The target is a signal peptide-bearing protein from the bacterial family Sphingobacteriaceae, or possibly one domain of it. The site is a stretch of β-strands and adjoining loops, with a mix of hydrophobic and charged side chains.

Target sequence: MKKMIMTLVMLLTTIAIFAQTEPILGKWQNSSGEGRIEIFKKGDHYFGKLYWLKEPNNDQGQPKKDIKNPDKNLQSRNVLGLEILTNFTKDGSTFGGGKIYDPKTGKTYSCKMTLQGTDKLDIRGYVGVSLFGRTDVWTRVK

The starting design, a 64-residue minibinder: MSLAERIEDYINKGRFDAAQYALVELVKREGLDSPDGRRLKKRLRKELREHLPEYKDLEKFRQF

Predicted starting complex, target first:
């Protein structure tokens, strides 16, 4: 019993240390509260999955489909579970070079993400140069 | 021709990509709050929204 408790405490400590090392990782809610995104790392790139929707189903009680996607072959996939953030690389507190997909419009934007401390994340989508972009502020979900 | 005048010329000719990159350069040299920077940013934002559908779509960028 004592051996299992000490092992559990060490596991919990390791998780906390790991979270402090890369604060962009984890779960985030967009400003409207309509979606939650989990940011994760694969190799030296960062990605984000739309893991929760406030309204995951259409008016007929069926899962929302990616019907606005410009590629007809992708329109049958569920909106819930989409990898909407792709291929970001880290530069200090800013994560750039990536894309964000908006399933409500079917549009993909160039994107950069900037941490504001540990609990706020500026998501700036743009066309052309970022000077004319728009920012949505995401908040950490515990 | 000054960089600001070049940006205005690009806008007048509908060369909005060139105008954007030149404005980024102006902002790097003079800062966001320079009189030319503020004026040309405001003007170019208006032109982009009026002439390019993708910049109109960007106004809805809040919902993912």
């Amino acid at each position: 019993m004592k051996k299992m408790i000490m092992t559990l405490v060490m596991l919990l400590t390791t998780i906390a240390i790991f979270a402090q090392t890369e604060p962009i990782l984890g779960k985030w809610q967009n400003s409207s509260g309509e979606g939650r995104i989990e940011i994760f790392k694969k190799g030296d790139h960062y990605f984000g999955k739309l893991y929760w929707l406030k309204e995951p189903n259409n008016d007929q009680g069926q899962p929302k489909k990616d019907i606005k996607n410009p590629d007809k072959n992708l329109q049958s996939r569920n909106v819930l579970g989409l990898e909407i953030l792709t291929n970001f690389t880290k530069d200090g507190s800013t994560f750039g070079g990536g894309k964000i997909y908006d399933p409500k419009t079917g549009k993909t934007y160039s994107c950069k993400m900037t941490l504001q401390g540990t609990d706020k994340l500026d998501i700036r989508g743009y066309v052309g140069v970022s000077l004319f972009g728009r920012t949505d502020v995401w908040t950490r979900v515990k | 021709m000054s960089l600001a005048e070049r940006i205005e010329d690009y806008i007048n000719k509908g060369r909005f990509d060139a105008a954007q990159y030149a404005l980024v350069e102006l902002v790097k040299r003079e800062g966001l709050d320079s009189p030319d920077g503020r004026r040309l940013k405001k003007r170019l934002r208006k032109e982009l929204r009026e002439h390019l559908p993708e910049y109109k779509d960007l106004e809805k960028f809040r919902q993912f």

At the start, the binder's second and third helices gather around the target loop carrying V129, L131 and F132, while its fourth helix and tail lie on the strands around target Y109 and R134. All structures and effects on binding here are a prediction model's estimates, and none has been measured. Every change is in the binder, and each mutant is made from and compared with the best design so far, called the reference.

## Mutant 1: Q20K+E59D

As far as binding the target goes, Q20K+E59D is predicted to be detrimental. In helix 2, Q20 touches target V129 and F132, whereas lysine keeps only F132. In helix 4, D59 turns a glancing contact with target R134 into a salt bridge, but neighbouring L58 loses target Y126. The new charge pair apparently does not repay the lost packing.

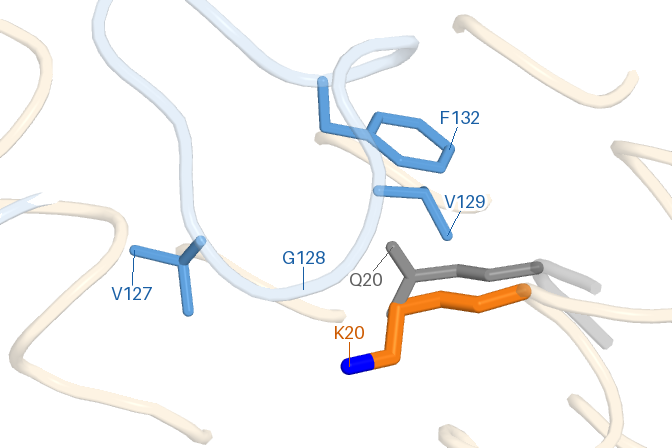
Q20K beside target V127, V129 and F132, with the old side chain gray, the new one orange and target residues blue. In every panel, a dashed line is a polar contact in that particular model; the text counts only contacts that most of the models share.

## Mutant 2: L23I+K41N+E54P

With L23I+K41N+E54P, binding is expected to fall far below that of the reference. L23 and K41, from helices 2 and 3, both cover target L131 and F132, and E54 in helix 4 touches target V127. The mutant cannot be placed reliably, so its contacts are unknown. Asparagine may lack lysine's reach, or proline may disturb the helix.

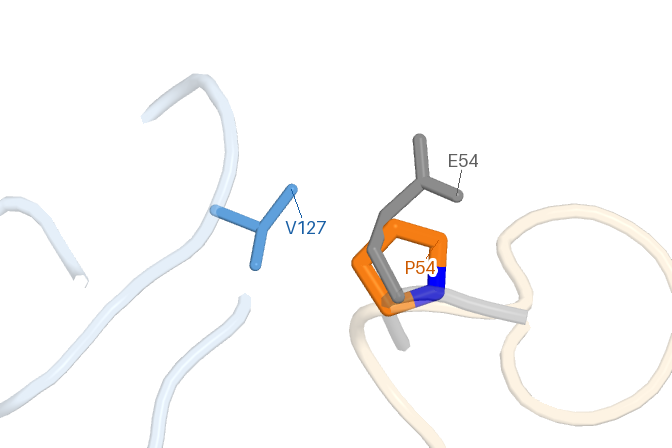
E54P next to target V127.

## Mutant 3: L23F+L32Y+L58N

Carrying L23F+L32Y+L58N, the binder forms a much weaker predicted interaction, with no dependable docking position. Loop residue L32 only grazes target L131, but L58 lies against target Y109, Y126, G133 and R134. A polar amide probably suits that patch poorly, and phenylalanine at 23 could crowd target L131 and F132.

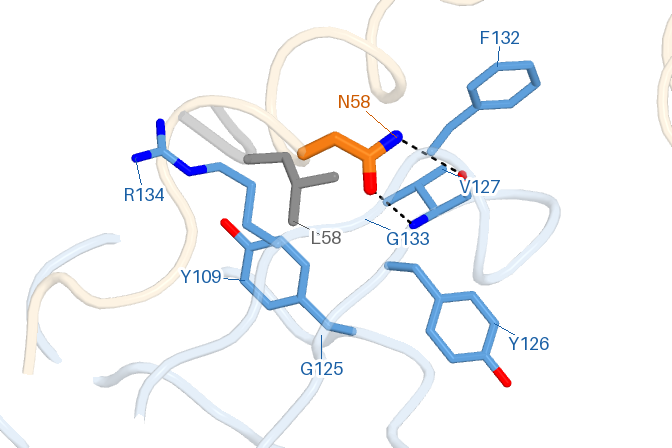
L58N among target Y109, Y126, G133 and R134.

## Mutant 4: V24E+L48T+L58M

Next is V24E+L48T+L58M, modelled as a far looser binder than the reference. It puts a charge where V24 meets target V129, a small polar group where L48 meets target F132, and a flexible hydrophobe at 58. No trustworthy complex emerges. The added polarity is the chemically likelier cause, though the changes cannot be separated.

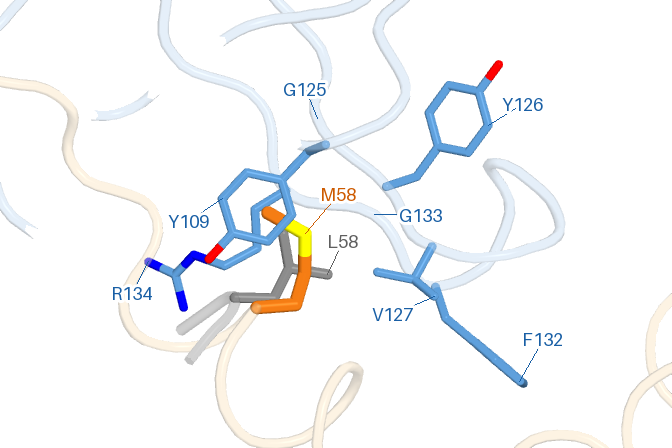
L58M with target Y109, G125, Y126 and R134.

## Mutant 5: L58F+E59K+Q63V

For predicted binding, L58F+E59K+Q63V is about neutral. F58 keeps the leucine's partners and adds target G125 and V127, while K59 brushes target R134 as lightly as the glutamate does. In the tail, residue 63 moves from target K104 to D136 and W138. Against this, binder Q20 loses target F132 and binder F61 loses target R134. Position 58 seems to have room for a larger hydrophobe, but the starting design remains the reference.

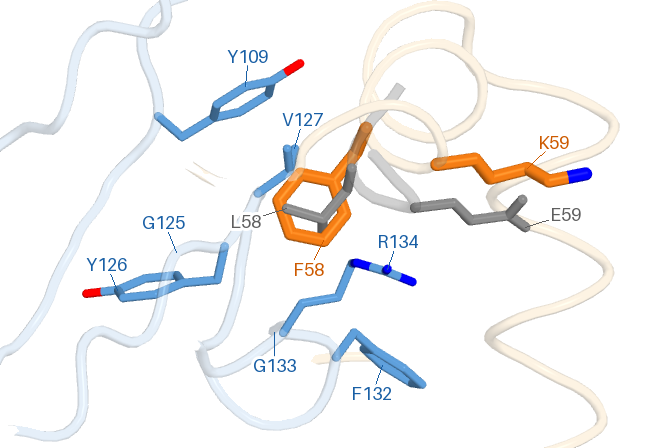
L58F and E59K near target Y109, G125, V127 and R134.

## Mutant 6: K13N+L44A+R62S

Once K13N+L44A+R62S is introduced, binding is expected to decrease sharply. S62 removes a positive charge beside target R134 and hydrogen-bonds to target N30, D136 and W138, which looks attractive. However, A44 scarcely reaches target F132, on which the leucine rests, and binder Y55 loses its bond to the backbone of target V127. With residue 13 off the interface, I suspect the shortened side chain in helix 3.

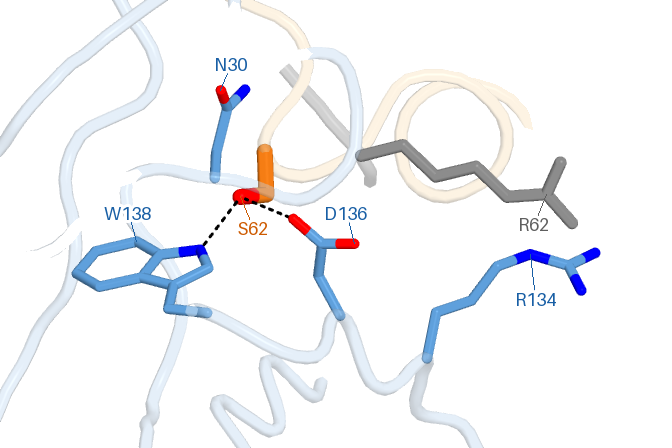
R62S with target N30, R134, D136 and W138.

## Mutant 7: L48P+Y55A

With L48P+Y55A, the computed interaction is much weaker than the reference's, and the binder's position is uncertain. Proline probably distorts helix 3 where L48 meets target F132. Alanine removes the ring and hydroxyl of Y55, a residue that leans on target V127 and hydrogen-bonds to its backbone.

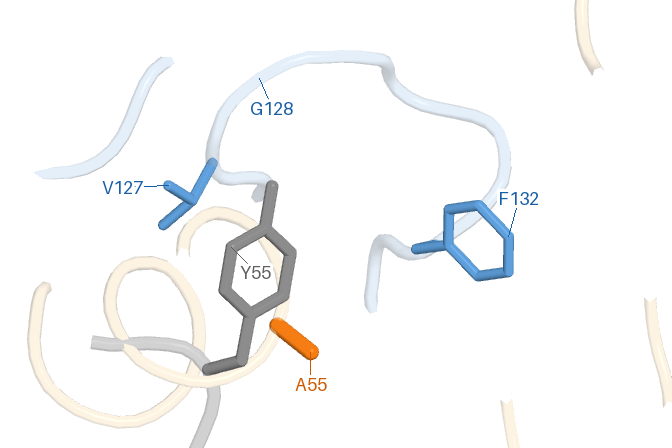
Y55A near target V127, G128 and F132, with the designs superimposed.

## Mutant 8: Q20W+R45I+F61V

Q20W+R45I+F61V gives a far looser binder in the prediction, with no reliable pose. Tail residue F61 spans target I100, Y109, I123, G125 and R134, a surface valine is unlikely to cover. Q20 and R45 both flank target F132, where a bulky indole or a β-branched side chain might also fit badly.

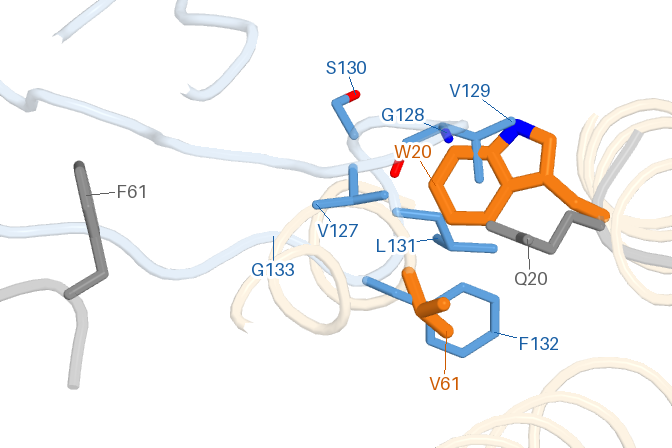
F61V and Q20W in an overlay, with target V127 through G133 drawn.

## Mutant 9: L23V+G37A+Q63S

As far as binding goes, L23V+G37A+Q63S is predicted to be beneficial. Where Q63 rests on target K104, serine hydrogen-bonds to target D136 and W138, and the backbone of binder F64 gains a bond to target N30. V23 keeps target F132 but releases L131, which binder V24 picks up. A37 makes no lasting contact, though alanine may steady helix 3. Better anchoring of the tail is a plausible explanation, and all three changes pass into the new reference.

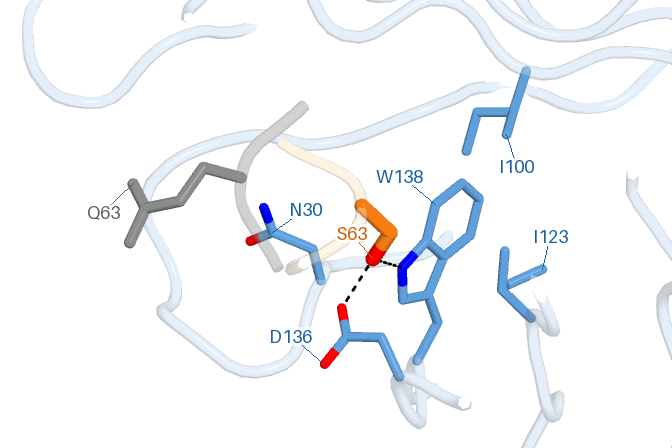
Q63S near target N30, D136 and W138, with the designs superimposed.

## Mutant 10: K41Y+L58D+F64M

With K41Y+L58D+F64M, binding is expected to drop steeply, and the model cannot settle on a complex. Aspartate would bring a carboxylate to where L58 meets target Y109 and Y126, probably at a high desolvation cost. The mutant also gives up the F64 ring against target L50, P103 and K104, and replaces K41 beside target L131 and F132.

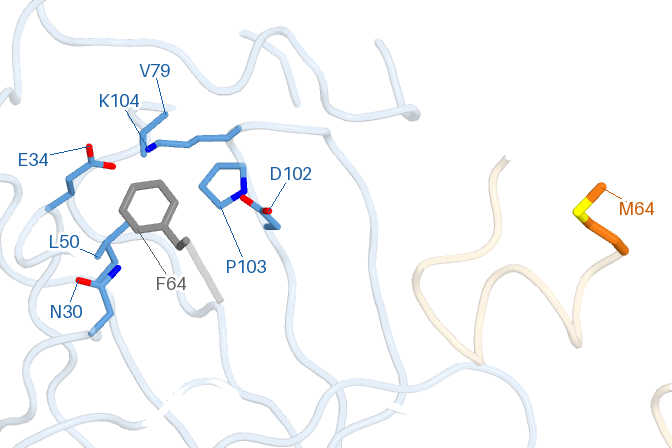
F64M in an overlay with target L50, P103 and K104.

## Mutant 11: K13R+D17R+L58M

Carrying K13R+D17R+L58M, the binder forms a stronger predicted interaction than the reference. M58 keeps target Y109 and Y126, trades R134 for G125, V127 and G133, and bonds to Y109 through its own backbone. In helix 2, R17 reaches target G128, where aspartate has no stable partner. The backbone of target V127 now bonds to binder Q20 instead of Y55, and binder R13 stays off the interface.

A flexible hydrophobe may follow the strand surface well, but L58M is also in mutant 4, so its company matters. All three changes are carried forward.

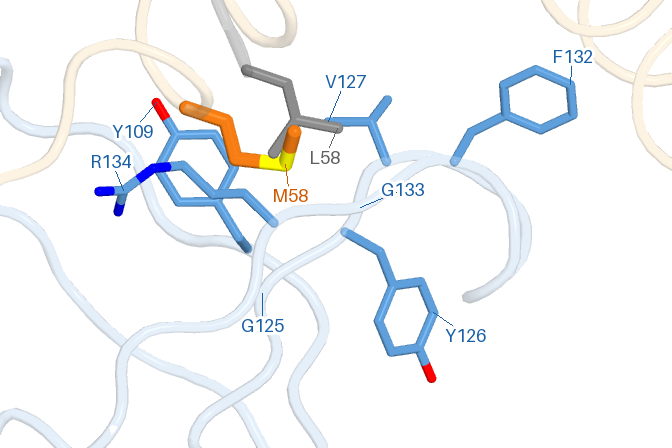
L58M against target Y109, G125, Y126, V127 and G133.

## Mutant 12: R17Q+Q20A

R17Q+Q20A yields a much looser modelled binder. Q17 lets go of target G128, and A20 keeps target F132 but loses V129 and the backbone bond to V127. Farther off, binder F61 loses target Y101 and D102. This suggests that the arginine, the glutamine or both help seat helix 2 on the target loop.

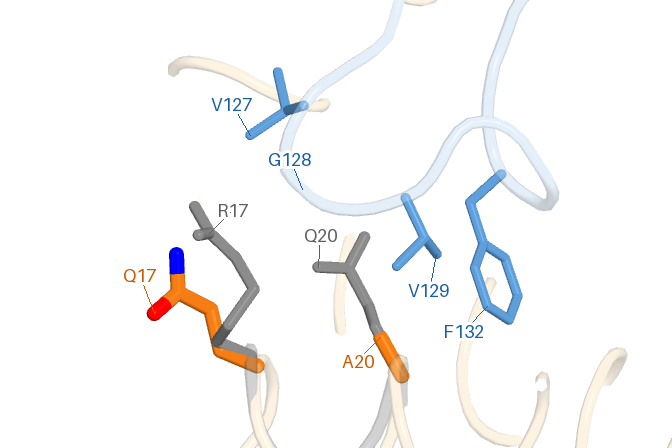
Q20A and R17Q beside target V127, G128, V129 and F132.

## Mutant 13: R45K+E54K

In terms of predicted binding, R45K+E54K is beneficial. K45 lies on target F132 just as arginine does. K54 retains the glutamate's contact with target K107 and its backbone bond to target Y109, but leaves target V127 to lie against Y109 and hydrogen-bond to the backbone of T108. Lysine can donate to a backbone carbonyl, which a carboxylate cannot, so 54 is the likelier contributor, though it is not tested alone. Both changes join the reference.

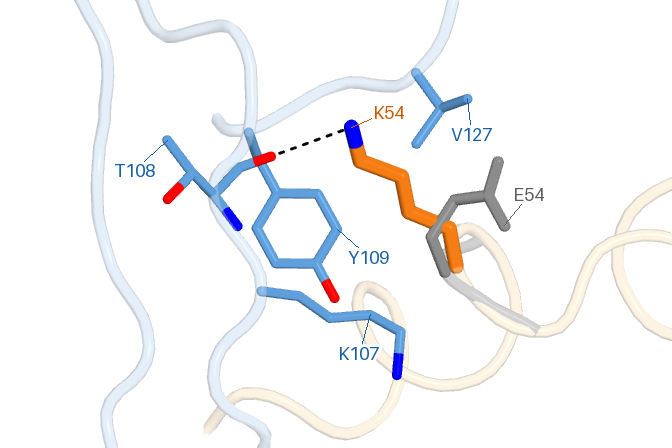
E54K with target K107, T108, Y109 and V127.

## Mutant 14: L44R+Y55E+F61Y

Once L44R+Y55E+F61Y is made, binding is expected to decrease greatly, with no credible placement left. L44 and Y55 both touch target F132, so charges there probably spoil its hydrophobic surroundings. Tyrosine also adds a hydroxyl where F61 fits against target I100, Y101, D102 and Y109.

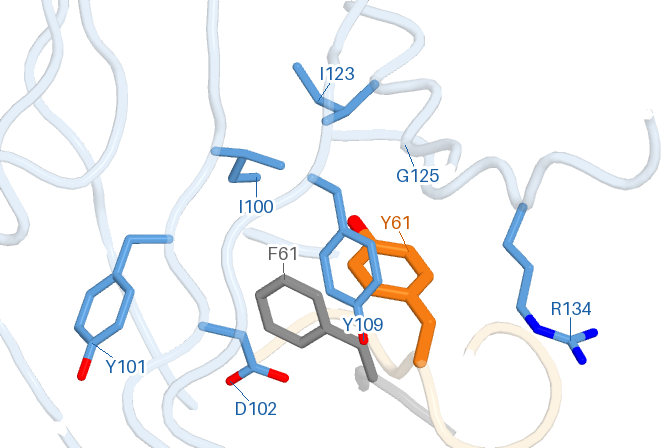
F61Y among target I100, Y101, D102 and Y109.

## Mutant 15: K54E+S63K

With K54E+S63K, the modelled interaction is far weaker than the reference's. E54 returns to target V127, giving up the bond to target T108 and the packing against K107 and Y109. In the reference, S63 now hydrogen-bonds to target E34 and K104. Lysine loses both bonds and merely touches E34, so a complementary charge appears to be no substitute for them.

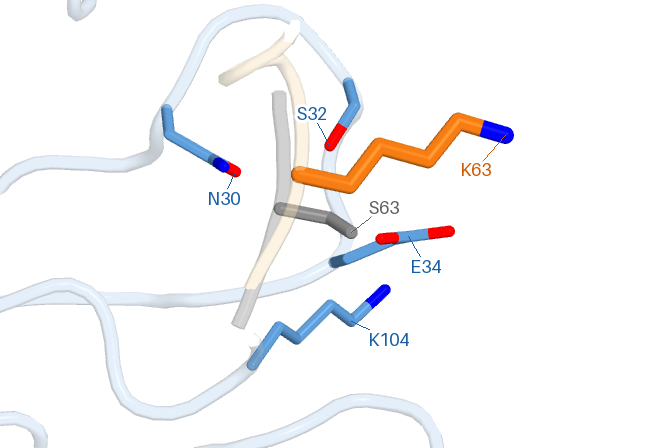
S63K near target N30, S32, E34 and K104.

## Mutant 16: Q20E+V24Y+F64L

Q20E+V24Y+F64L is predicted to make a far looser binder. Residue 20 switches its hydrogen bond from the backbone of target V127 to that of V129. Y24 keeps the valine's partners, and L64 keeps most of the phenylalanine's. Elsewhere, binder R17 loses target G128, and binder K54 loses target K107 and its bond to Y109. The binder may have shifted, but these contacts hardly explain so large a drop.

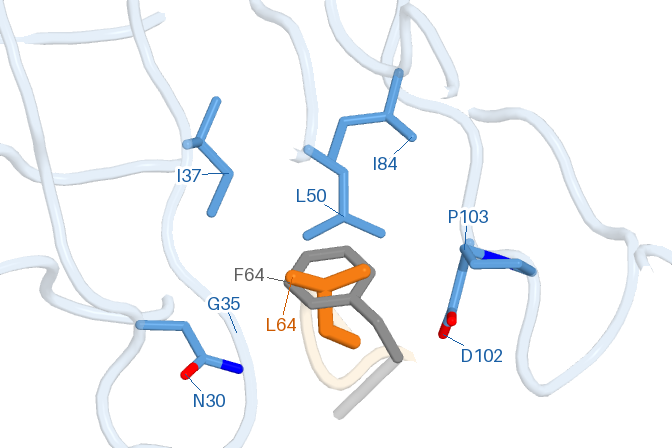
F64L among target N30, I37, L50, I84 and P103.

## Mutant 17: V23M+D57M+S63D

For binding the target, V23M+D57M+S63D is computed to be strongly detrimental, and the docking is unresolved. Methionine cannot make the salt bridge that joins D57 in helix 4 to target K107. D63 would bring negative charge near target E34, and M23 may crowd target F132. Any of these could contribute.

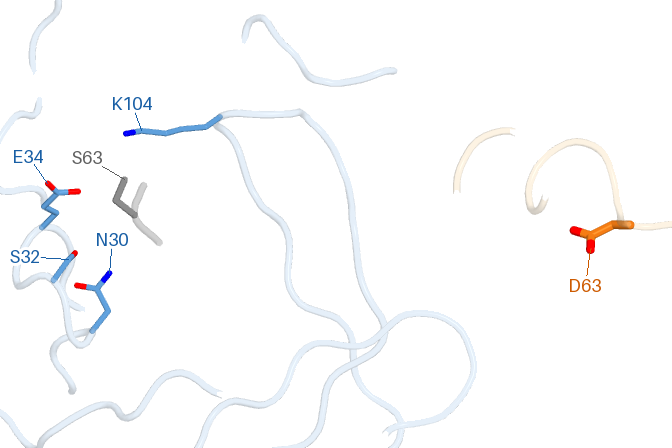
S63D in an overlay with target S32, E34 and K104.

## Mutant 18: V24A+K54E+F61Y

With V24A+K54E+F61Y, binding is expected to decrease. A24 only skims target V129 and L131, and E54 again lacks the bond to target T108. Y61 keeps its backbone bond to target R134 but leaves target I100, Y101, D102 and Y109 for K104 and T105, perhaps because its hydroxyl fits the original site poorly.

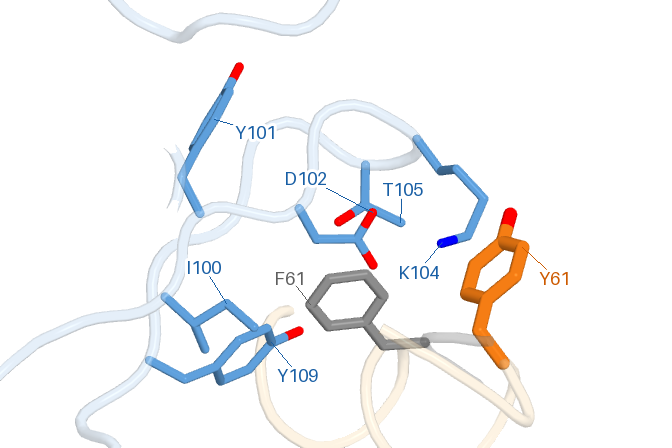
F61Y with target I100, D102, K104, T105 and Y109.

## Mutant 19: Q20V+K54L+F64Y

Carrying Q20V+K54L+F64Y, the binder has a much weaker predicted interaction and no well-defined pose. Q20 and K54 hydrogen-bond to the target backbone at V127 and T108, which valine and leucine side chains cannot do. Y64 may also push a hydroxyl toward hydrophobic target I37, L50 and I84.

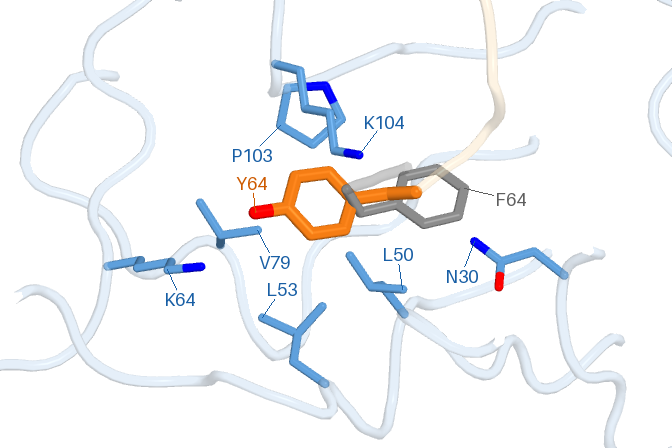
F64Y in an overlay with target N30, L50, V79 and P103.

## The final design

The best design is mutant 13, which is predicted to bind far better than the start and has a confidently modelled interface. It carries K13R+D17R+L23V+G37A+R45K+E54K+L58M+Q63S.

Final sequence: MSLAERIEDYINRGRFRAAQYAVVELVKREGLDSPDARRLKKRLKKELREHLPKYKDMEKFRSF

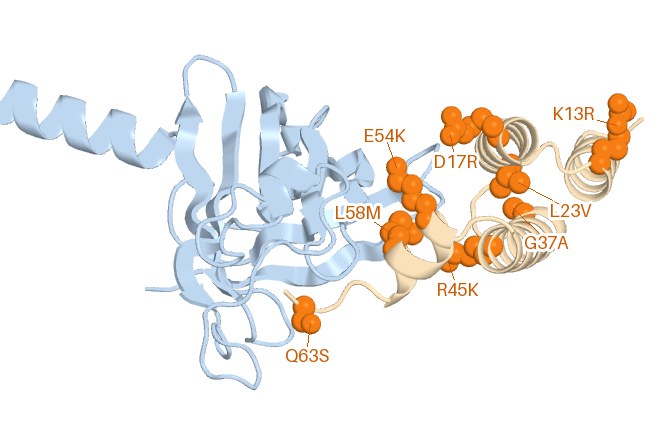
The final complex, with the target pale blue, the binder pale orange and side chains that differ from the start as orange spheres.

## What the target wants

The predictions favor a nonpolar cradle for target V129, L131 and F132, built from binder Y21, V23, V24, L44, L48 and Y55 and presumably the aliphatic stems of K41 and K45. Beside it, they favor binder R17 reaching target G128 and Q20 bonding to the target backbone.

On the strands, they favor a sizeable hydrophobe such as methionine at binder position 58, lysine at 54 for target T108 and Y109, and aspartate at 57 for target K107. The tail does best with phenylalanines at 61 and 64 and a small hydrogen-bonding serine at 63.

Since the changes always come in groups, these preferences are inferences. The predictions argue against proline in the contact helices, cutting the cradle's hydrophobes back to alanine or making them polar, polarity at 58, hydroxyls on the tail's rings, and giving up packing in exchange for a new polar contact.